Q: The target is the RusA family crossover junction endodeoxyribonuclease from Auritidibacter ignavus.

Target sequence: MTPDEILGLPEGYLSLLAQEPSIEFTVPGNPVPKGRPRVTKTGHTYTPERTLNAELAILTAYTKAGGRKHHNKTTRFTVVMIFDLDHRRRVDIDNLQKTVLDGLNKWAWADDTQVTKVHAMKRHVPKGQAKTTITIYQHDPT

Starting nanobody, numbered sequentially rather than by an antibody scheme: DVQLQASGGGSVQAGGSLRLSCVASQNIDVSGRNGWYRQVPGSQRERVALIALTVTNYAGSVEGRFTISRDNAKNSIYLQMNNLKPEDSAVYYCRAAIDGVYWGQGTQVTVSS

Backbone model:
């Protein structure tokens, strides 16, 4: 068990503490997983809308925190995502991450391939305290 | 509205001590990047000390002389500054994670020779 895991933090979080993030922001409400518009499919058009609204909420929080549109295709990014859920329903963490990356694509970075590391964690929190905390670090190509 | 109130700055001779306090109007997210930065006019604001849960991180120039602490019941972050040097003179800003990132208004620290 890593020191990060013992403290209830994403693996790799502590190694980043000494680095200055380019931005950190919080999106209120329960994290929303990336939805698909098929399968049990009758009436599933509402699922894509919920995903699109979640992506917009992420971008809105980014811009309110002072985030700018990024046009450079050579900068690399590390993204830390802490998902605080106030419910016990099953949610896959990779689908939560996809919503964040898709919501920030073309804004926080020009292309998703510029994101070279993701540190993510789900946590359970008391009712009414759900949120997503996103921290973005920039670094030179290696 | 969330407010951070920083206090405890002042003037002191080199070798002296000061204790900064930062009080938040709401609960601090103790897992966030909470702590102190400082700024000299004409320079960028620089990290001094951060505390995330029980882990502390210090700028190299202050390690061993400054101690950061947090009192969760009082929504407060403290910076004990010992063996102060003239180069520690700056405006000190507290930073706290709550439902976003917030900054205090700053408190001046002046260290004379």
């Amino acid at each position: 068990m890593t020191p990060d895991e013992i403290l209830g933090l994403p693996e790799g979080y502590l190694s980043l503490l000494a680095q200055e993030p380019s931005i950190e922001f919080t999106v209120p409400g329960n994290p929303v997983p990336k939805g698909r518009p098929r399968v049990t499919k009758t009436g599933h058009t509402y699922t894509p809308e919920r995903t699109l609204n979640a992506e917009l909420a992420i971008l809105t929080a980014y811009t309110k925190a002072g985030g700018r549109k990024h046009h450079n295709k050579t900068t690399r990014f590390t993204v830390v995502m802490i998902f605080d859920l106030d419910h016990r329903r099953r949610v896959d963490i990779d689908n939560l991450q996809k919503t964040v990356l898709d919501g920030l694509n073309k804004w926080a970075w020009a292309d998703d391939t510029q994101v070279t590391k993701v540190h993510a964690m789900k946590r359970h929190v008391p009712k009414g305290q759900a949120k997503t905390t996103i921290t973005i670090y920039q670094h030179d190509p290696t | 509205d969330v407010q951070l109130q920083a206090s405890g700055g002042g003037s002191v001779q080199a070798g002296g001590s000061l204790r900064l306090s930062c009080v938040a109007s709401q609960n601090i997210d103790v897992s966030g990047r909470n702590g102190w930065y400082r700024q000299v006019p004409g320079s960028q604001r620089e990290r001094v000390a951060l505390i995330a849960l029980t882990v502390t991180n210090y700028a190299g120039s202050v390690e061993g002389r400054f101690t950061i602490s947090r009192d969760n019941a009082k929504n407060s972050i403290y910076l004990q500054m010992n063996n102060l040097k003239p180069e520690d003179s700056a405006v000190y800003y507290c930073r706290a994670a709550i439902d976003g990132v917030y900054w205090g208004q700053g408190t001046q620290v002046t260290v004379s020779s």

A: All structures and outcomes here are model predictions, untested by experiment.

Q: What is the impact of V101E, in the binder's CDR3, on binding strength?

A: Predicted binding strength decreases. A small hydrophobic side chain becomes an acid, but neither this design nor the starting one has a reliable pose on the target, so contacts cannot explain the loss.

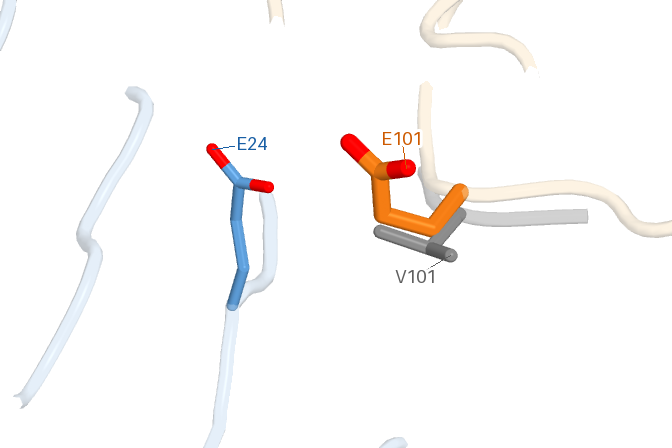
V101E beside target E24, with the old side chain gray, the new one orange and target residues blue. Dashes in these pictures mark polar contacts in a single prediction; the text follows the consensus of the predictions, so the two can differ.

Q: Does N57D, in CDR2, improve or worsen binding?

A: It worsens predicted binding. The mutation adds a negative charge with little change in shape, though the binder's placement is too uncertain to say what that charge meets.

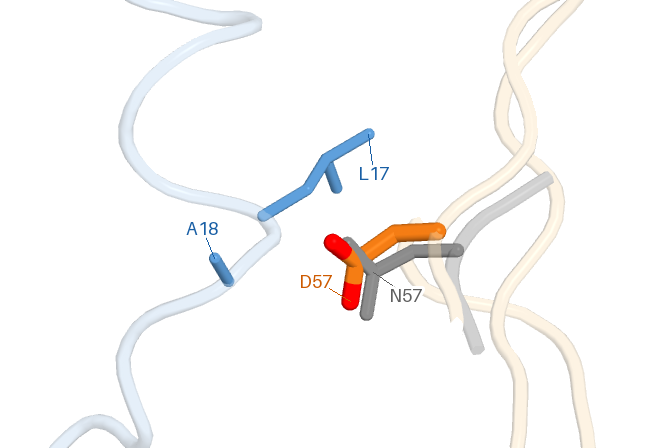
N57D with target L17 and A18.

Q: Is N57I likely to hurt the interaction?

A: No, the predicted interaction stays about the same. The position seems to tolerate a branched hydrophobic group better than an acid. The pose is still unresolved, and the starting design remains the current lead.

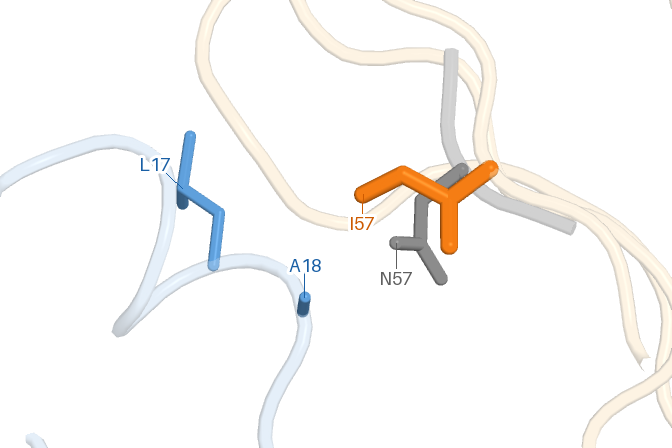
N57I with target L17 and A18.

Q: How does V101R affect binding strength?

A: Computed binding strength decreases, again without a dependable pose. Both charges fare worse than valine here, which may reflect a preference for a small or uncharged side chain.

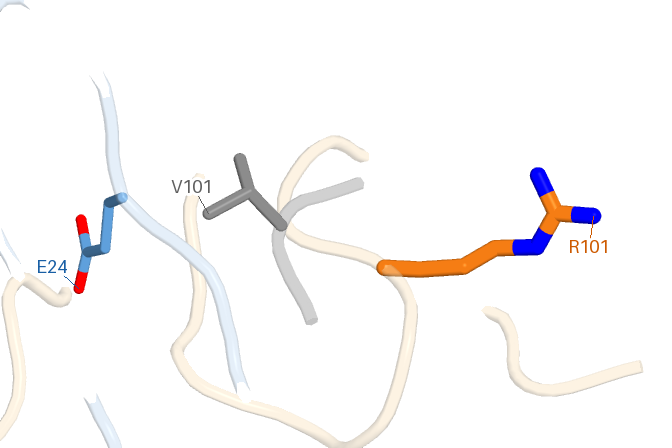
V101R with target E24.

Q: Can you tell me whether R33N, in CDR1, improves or worsens binding?

A: It worsens modelled binding. Asparagine gives up arginine's reach and positive charge, but no contacts are certain enough to show which matters.

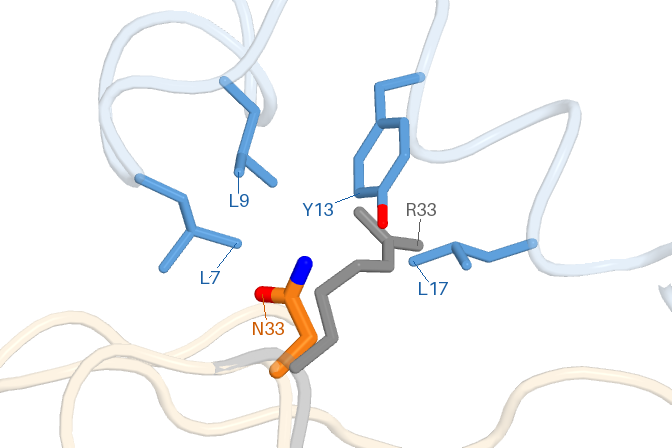
R33N with target L7, L9, Y13 and L17, the old binder overlaid on the new pose.

Q: Is G32R, next door, likely to hurt?

A: Yes, it is predicted to hurt. Replacing glycine adds bulk and restricts the backbone, which could disturb CDR1, although where the binder sits remains unclear.

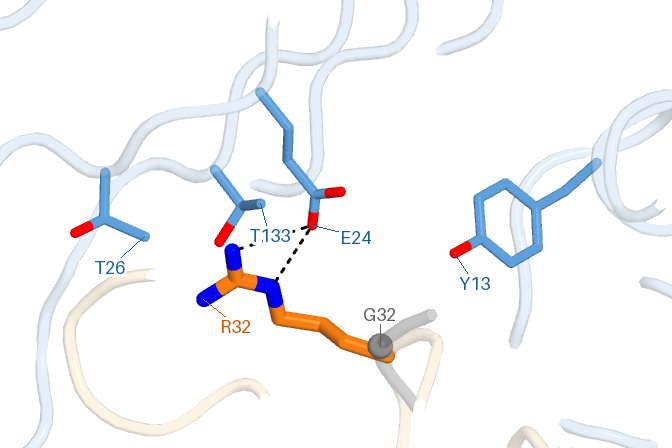
G32R with target Y13, E24, T26 and T133.

Q: What does R33W do to binding strength?

A: Predicted binding strength decreases. A broad aromatic ring replaces the flexible, charged side chain, and no trustworthy binding position emerges.

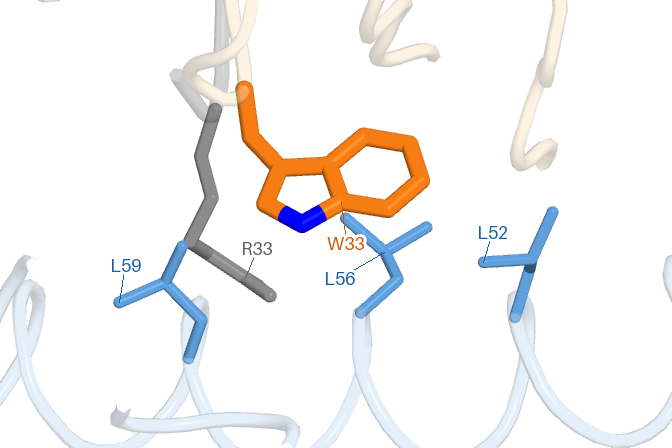
R33W with target L52, L56 and L59, the old binder overlaid on the new pose.

Q: Does G100Y, in CDR3, improve or worsen binding?

A: It worsens computed binding. Tyrosine adds a large ring and removes some loop flexibility, but with the docking unsettled, the cause stays open.

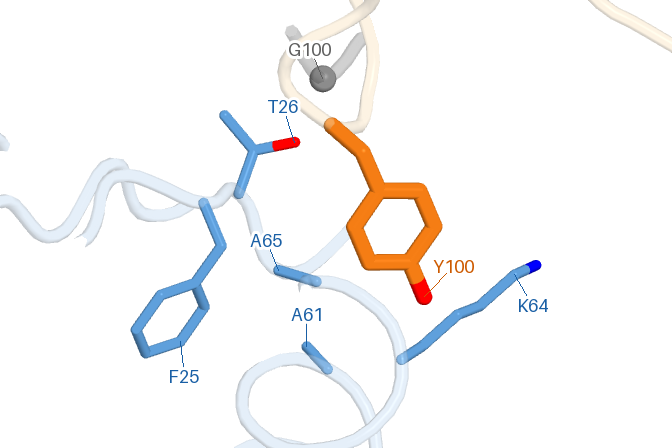
G100Y with target F25, T26, A61, K64 and A65.

Q: Would V55L, in CDR2, hurt the interaction?

A: Yes, it is expected to. Leucine is also hydrophobic, but longer and branched farther from the backbone. Shape may therefore matter here, though there is no reliable pose to check this against.

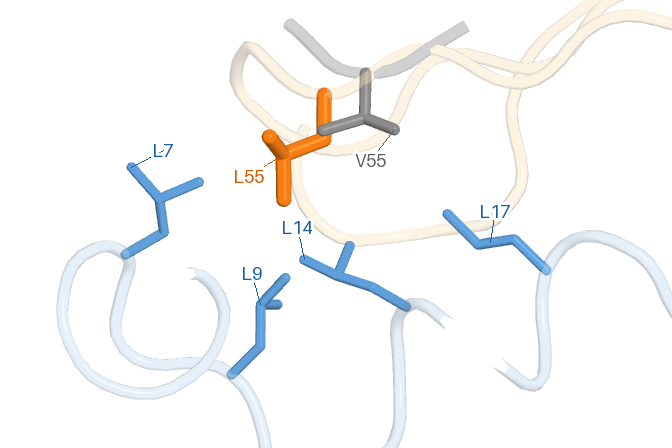
V55L with target L7, L9, L14 and L17.

Q: Identify the impact of R33F on binding strength.

A: Modelled binding strength decreases, and placement stays uncertain. An amide and two aromatics all fall short of arginine, suggesting that its charge or flexible reach is useful. The starting design is still the current lead.

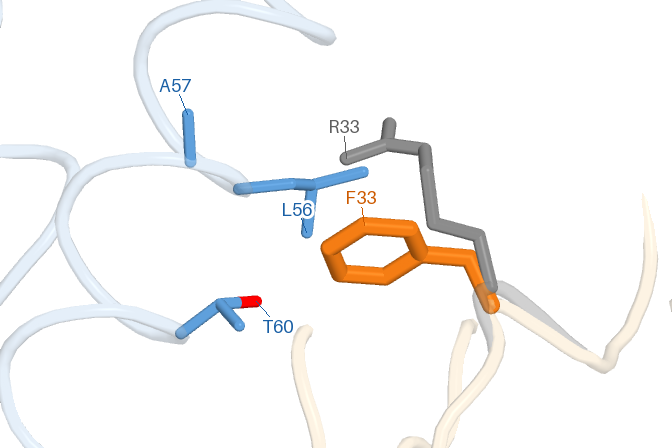
R33F with target L56, A57 and T60, the old binder overlaid on the new pose.

Q: Does D29N, in CDR1, improve or worsen binding?

A: It greatly improves predicted binding, and this design becomes the current lead. With aspartate the binder has no well-defined pose. Now it has one, in which N29 hydrogen bonds to target T26 and T133 and rests against K131, all on strands.

Asparagine keeps roughly the same size, drops the charge and can donate hydrogen bonds as well as accept them. That plausibly suits the two threonines better than a carboxylate, which is costly to remove from water.

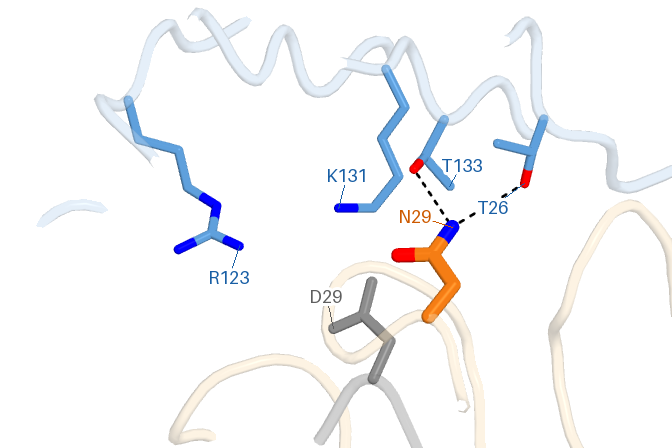
D29N with target T26, R123, K131 and T133.

Q: Is adding V55W to the current lead likely to hurt?

A: Yes, predicted binding falls sharply, so valine stays. V55 sits against a hydrophobic patch formed by target L9, L14 and L17. Tryptophan keeps those contacts and also reaches target L7 and Y13, but the binder's framework Y37 loses its packing against target E20. The bulky ring may shift the binder, so touching more residues need not mean a better fit. Together with V55L, this suggests that the position favors a compact side chain.

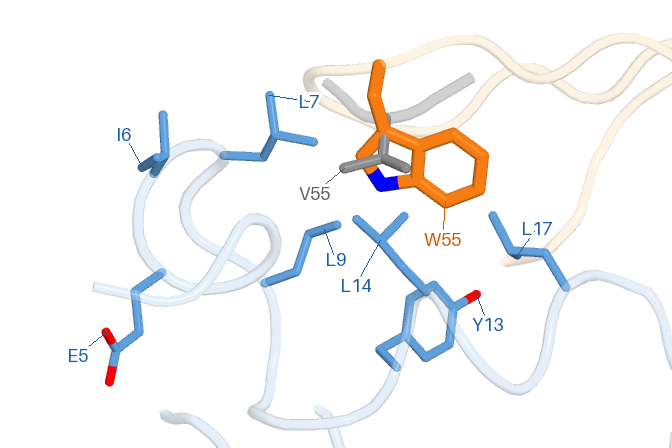
V55W with target L7, L9, Y13, L14 and L17.

Q: How does G32E affect binding strength?

A: Computed binding strength decreases greatly, and the mutation is dropped. G32 only grazes target T133, yet with glutamate the binder no longer has a dependable pose. Since arginine also does worse here, a need for glycine's small size or backbone freedom is likelier than a dislike of one charge.

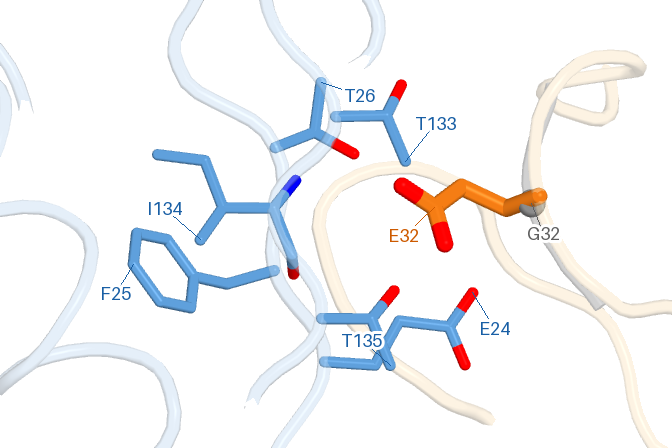
G32E overlaid on the earlier design's pose, with target E24, F25, T26 and T133.

Q: Does G100R improve or worsen binding?

A: It improves predicted binding and joins D29N in the current lead. Glycine just brushes target E24, whereas arginine lies against A65 on a target helix. No salt bridge appears for R100, so the gain may come from packing by its long, flexible side chain. Tyrosine's earlier loss cautions against crediting bulk alone, although that design lacks D29N.

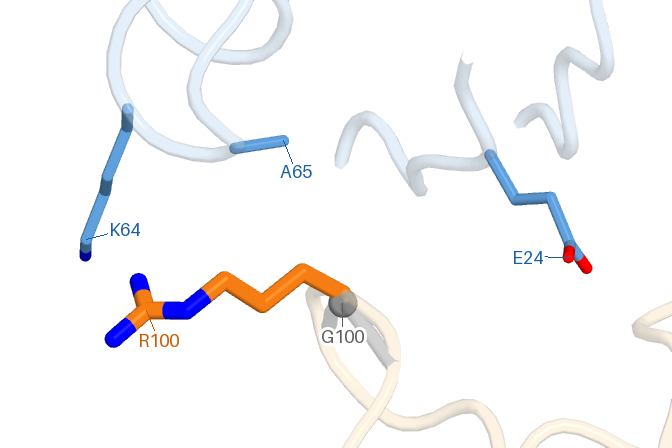
G100R with target E24, K64 and A65.

Q: Is V30E, in CDR1, likely to hurt the interaction?

A: No, it is predicted to help, and it is carried into the current lead. Valine hardly reaches target R123, while glutamate forms salt bridges with both R123 and K131. It also comes close to the negative charge of target D84, but the two attractions appear to outweigh that repulsion.

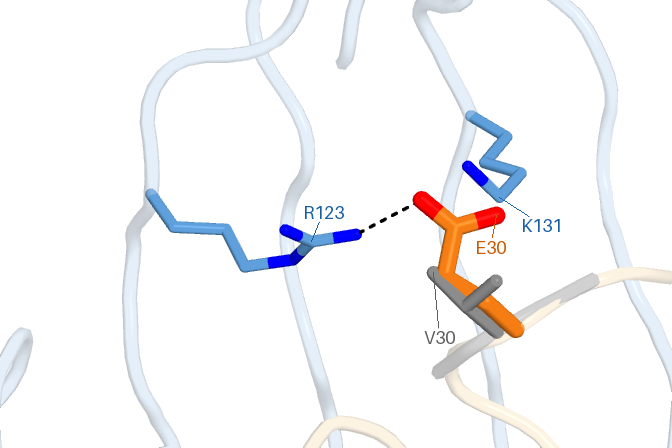
V30E with target R123 and K131.

Q: What is the impact of D99V, in CDR3, on binding strength?

A: Modelled binding strength decreases, so aspartate stays. Both residues make the same hydrogen bond from their backbone to that of target T26, so the contacts do not explain the loss. Valine might alter the loop's preferred shape or be less comfortable in water.

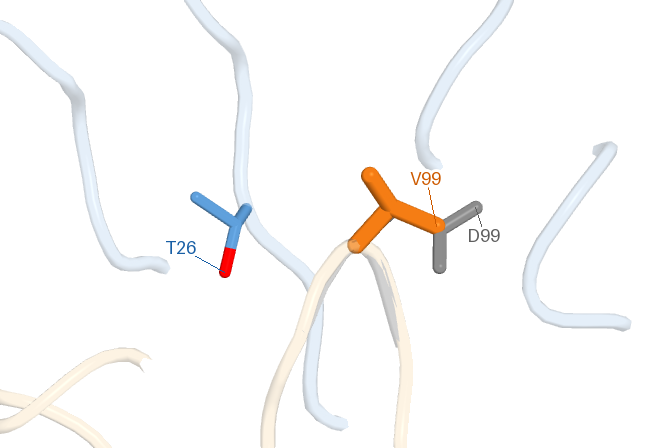
D99V with target T26.

Q: Does A97L, also in CDR3, improve or worsen binding?

A: It improves predicted binding, giving a new current lead. Alanine makes no consistent contact, whereas leucine reaches E24 and F25 on a target strand. Three contacts disappear elsewhere: binder S31's hydrogen bond to target D84, binder R33's salt bridge with target E24, and binder N57's packing against target A18. The added nonpolar packing seems to more than repay those losses.

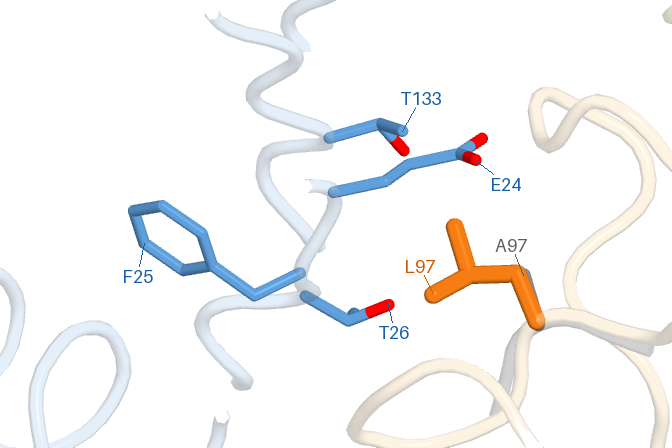
A97L with target E24, F25, T26 and T133.

Q: Which design is best overall?

A: The one carrying D29N, V30E, A97L and G100R. It is predicted to bind far better than the starting nanobody, with a confidently modelled interface.

Its sequence: DVQLQASGGGSVQAGGSLRLSCVASQNINESGRNGWYRQVPGSQRERVALIALTVTNYAGSVEGRFTISRDNAKNSIYLQMNNLKPEDSAVYYCRALIDRVYWGQGTQVTVSS

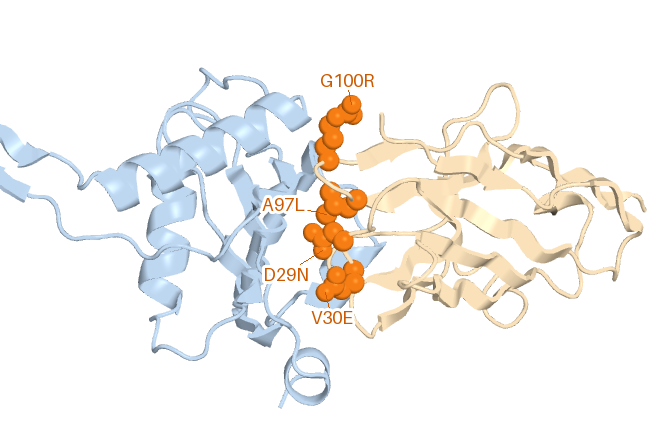
The whole final complex, with the target pale blue, the binder pale orange and the side chains that differ from the start as orange spheres.

Q: What does this target want from a binder?

A: In CDR1, the predictions favor polar groups matched to the target's strands: a neutral amide at binder position 29 for target T26 and T133, and an acid at 30 for target R123 and K131. They also favor keeping glycine at 32 and arginine at 33. In the best design, R33 forms a salt bridge with target E20 and hydrogen bonds to the backbone of target L17 and Q19, while framework Y37 also engages E20.

In CDR3, they favor covering the target strand from E24 to T26. Binder L97 supplies hydrophobic packing, R95 pairs with target E24, V101 rests against that same residue, and the backbones of I98 and D99 hydrogen bond to target T26. Arginine at 100 extends the interface to target A65. In CDR2, they favor a compact valine at 55 against the target's leucine patch.

They argue against larger hydrophobic residues at 55, long charged ones at 32 and valine at 99. With less certainty, since those designs have no reliable pose, they also disfavor replacing R33, an acid at 57, tyrosine at 100 and either charge at 101.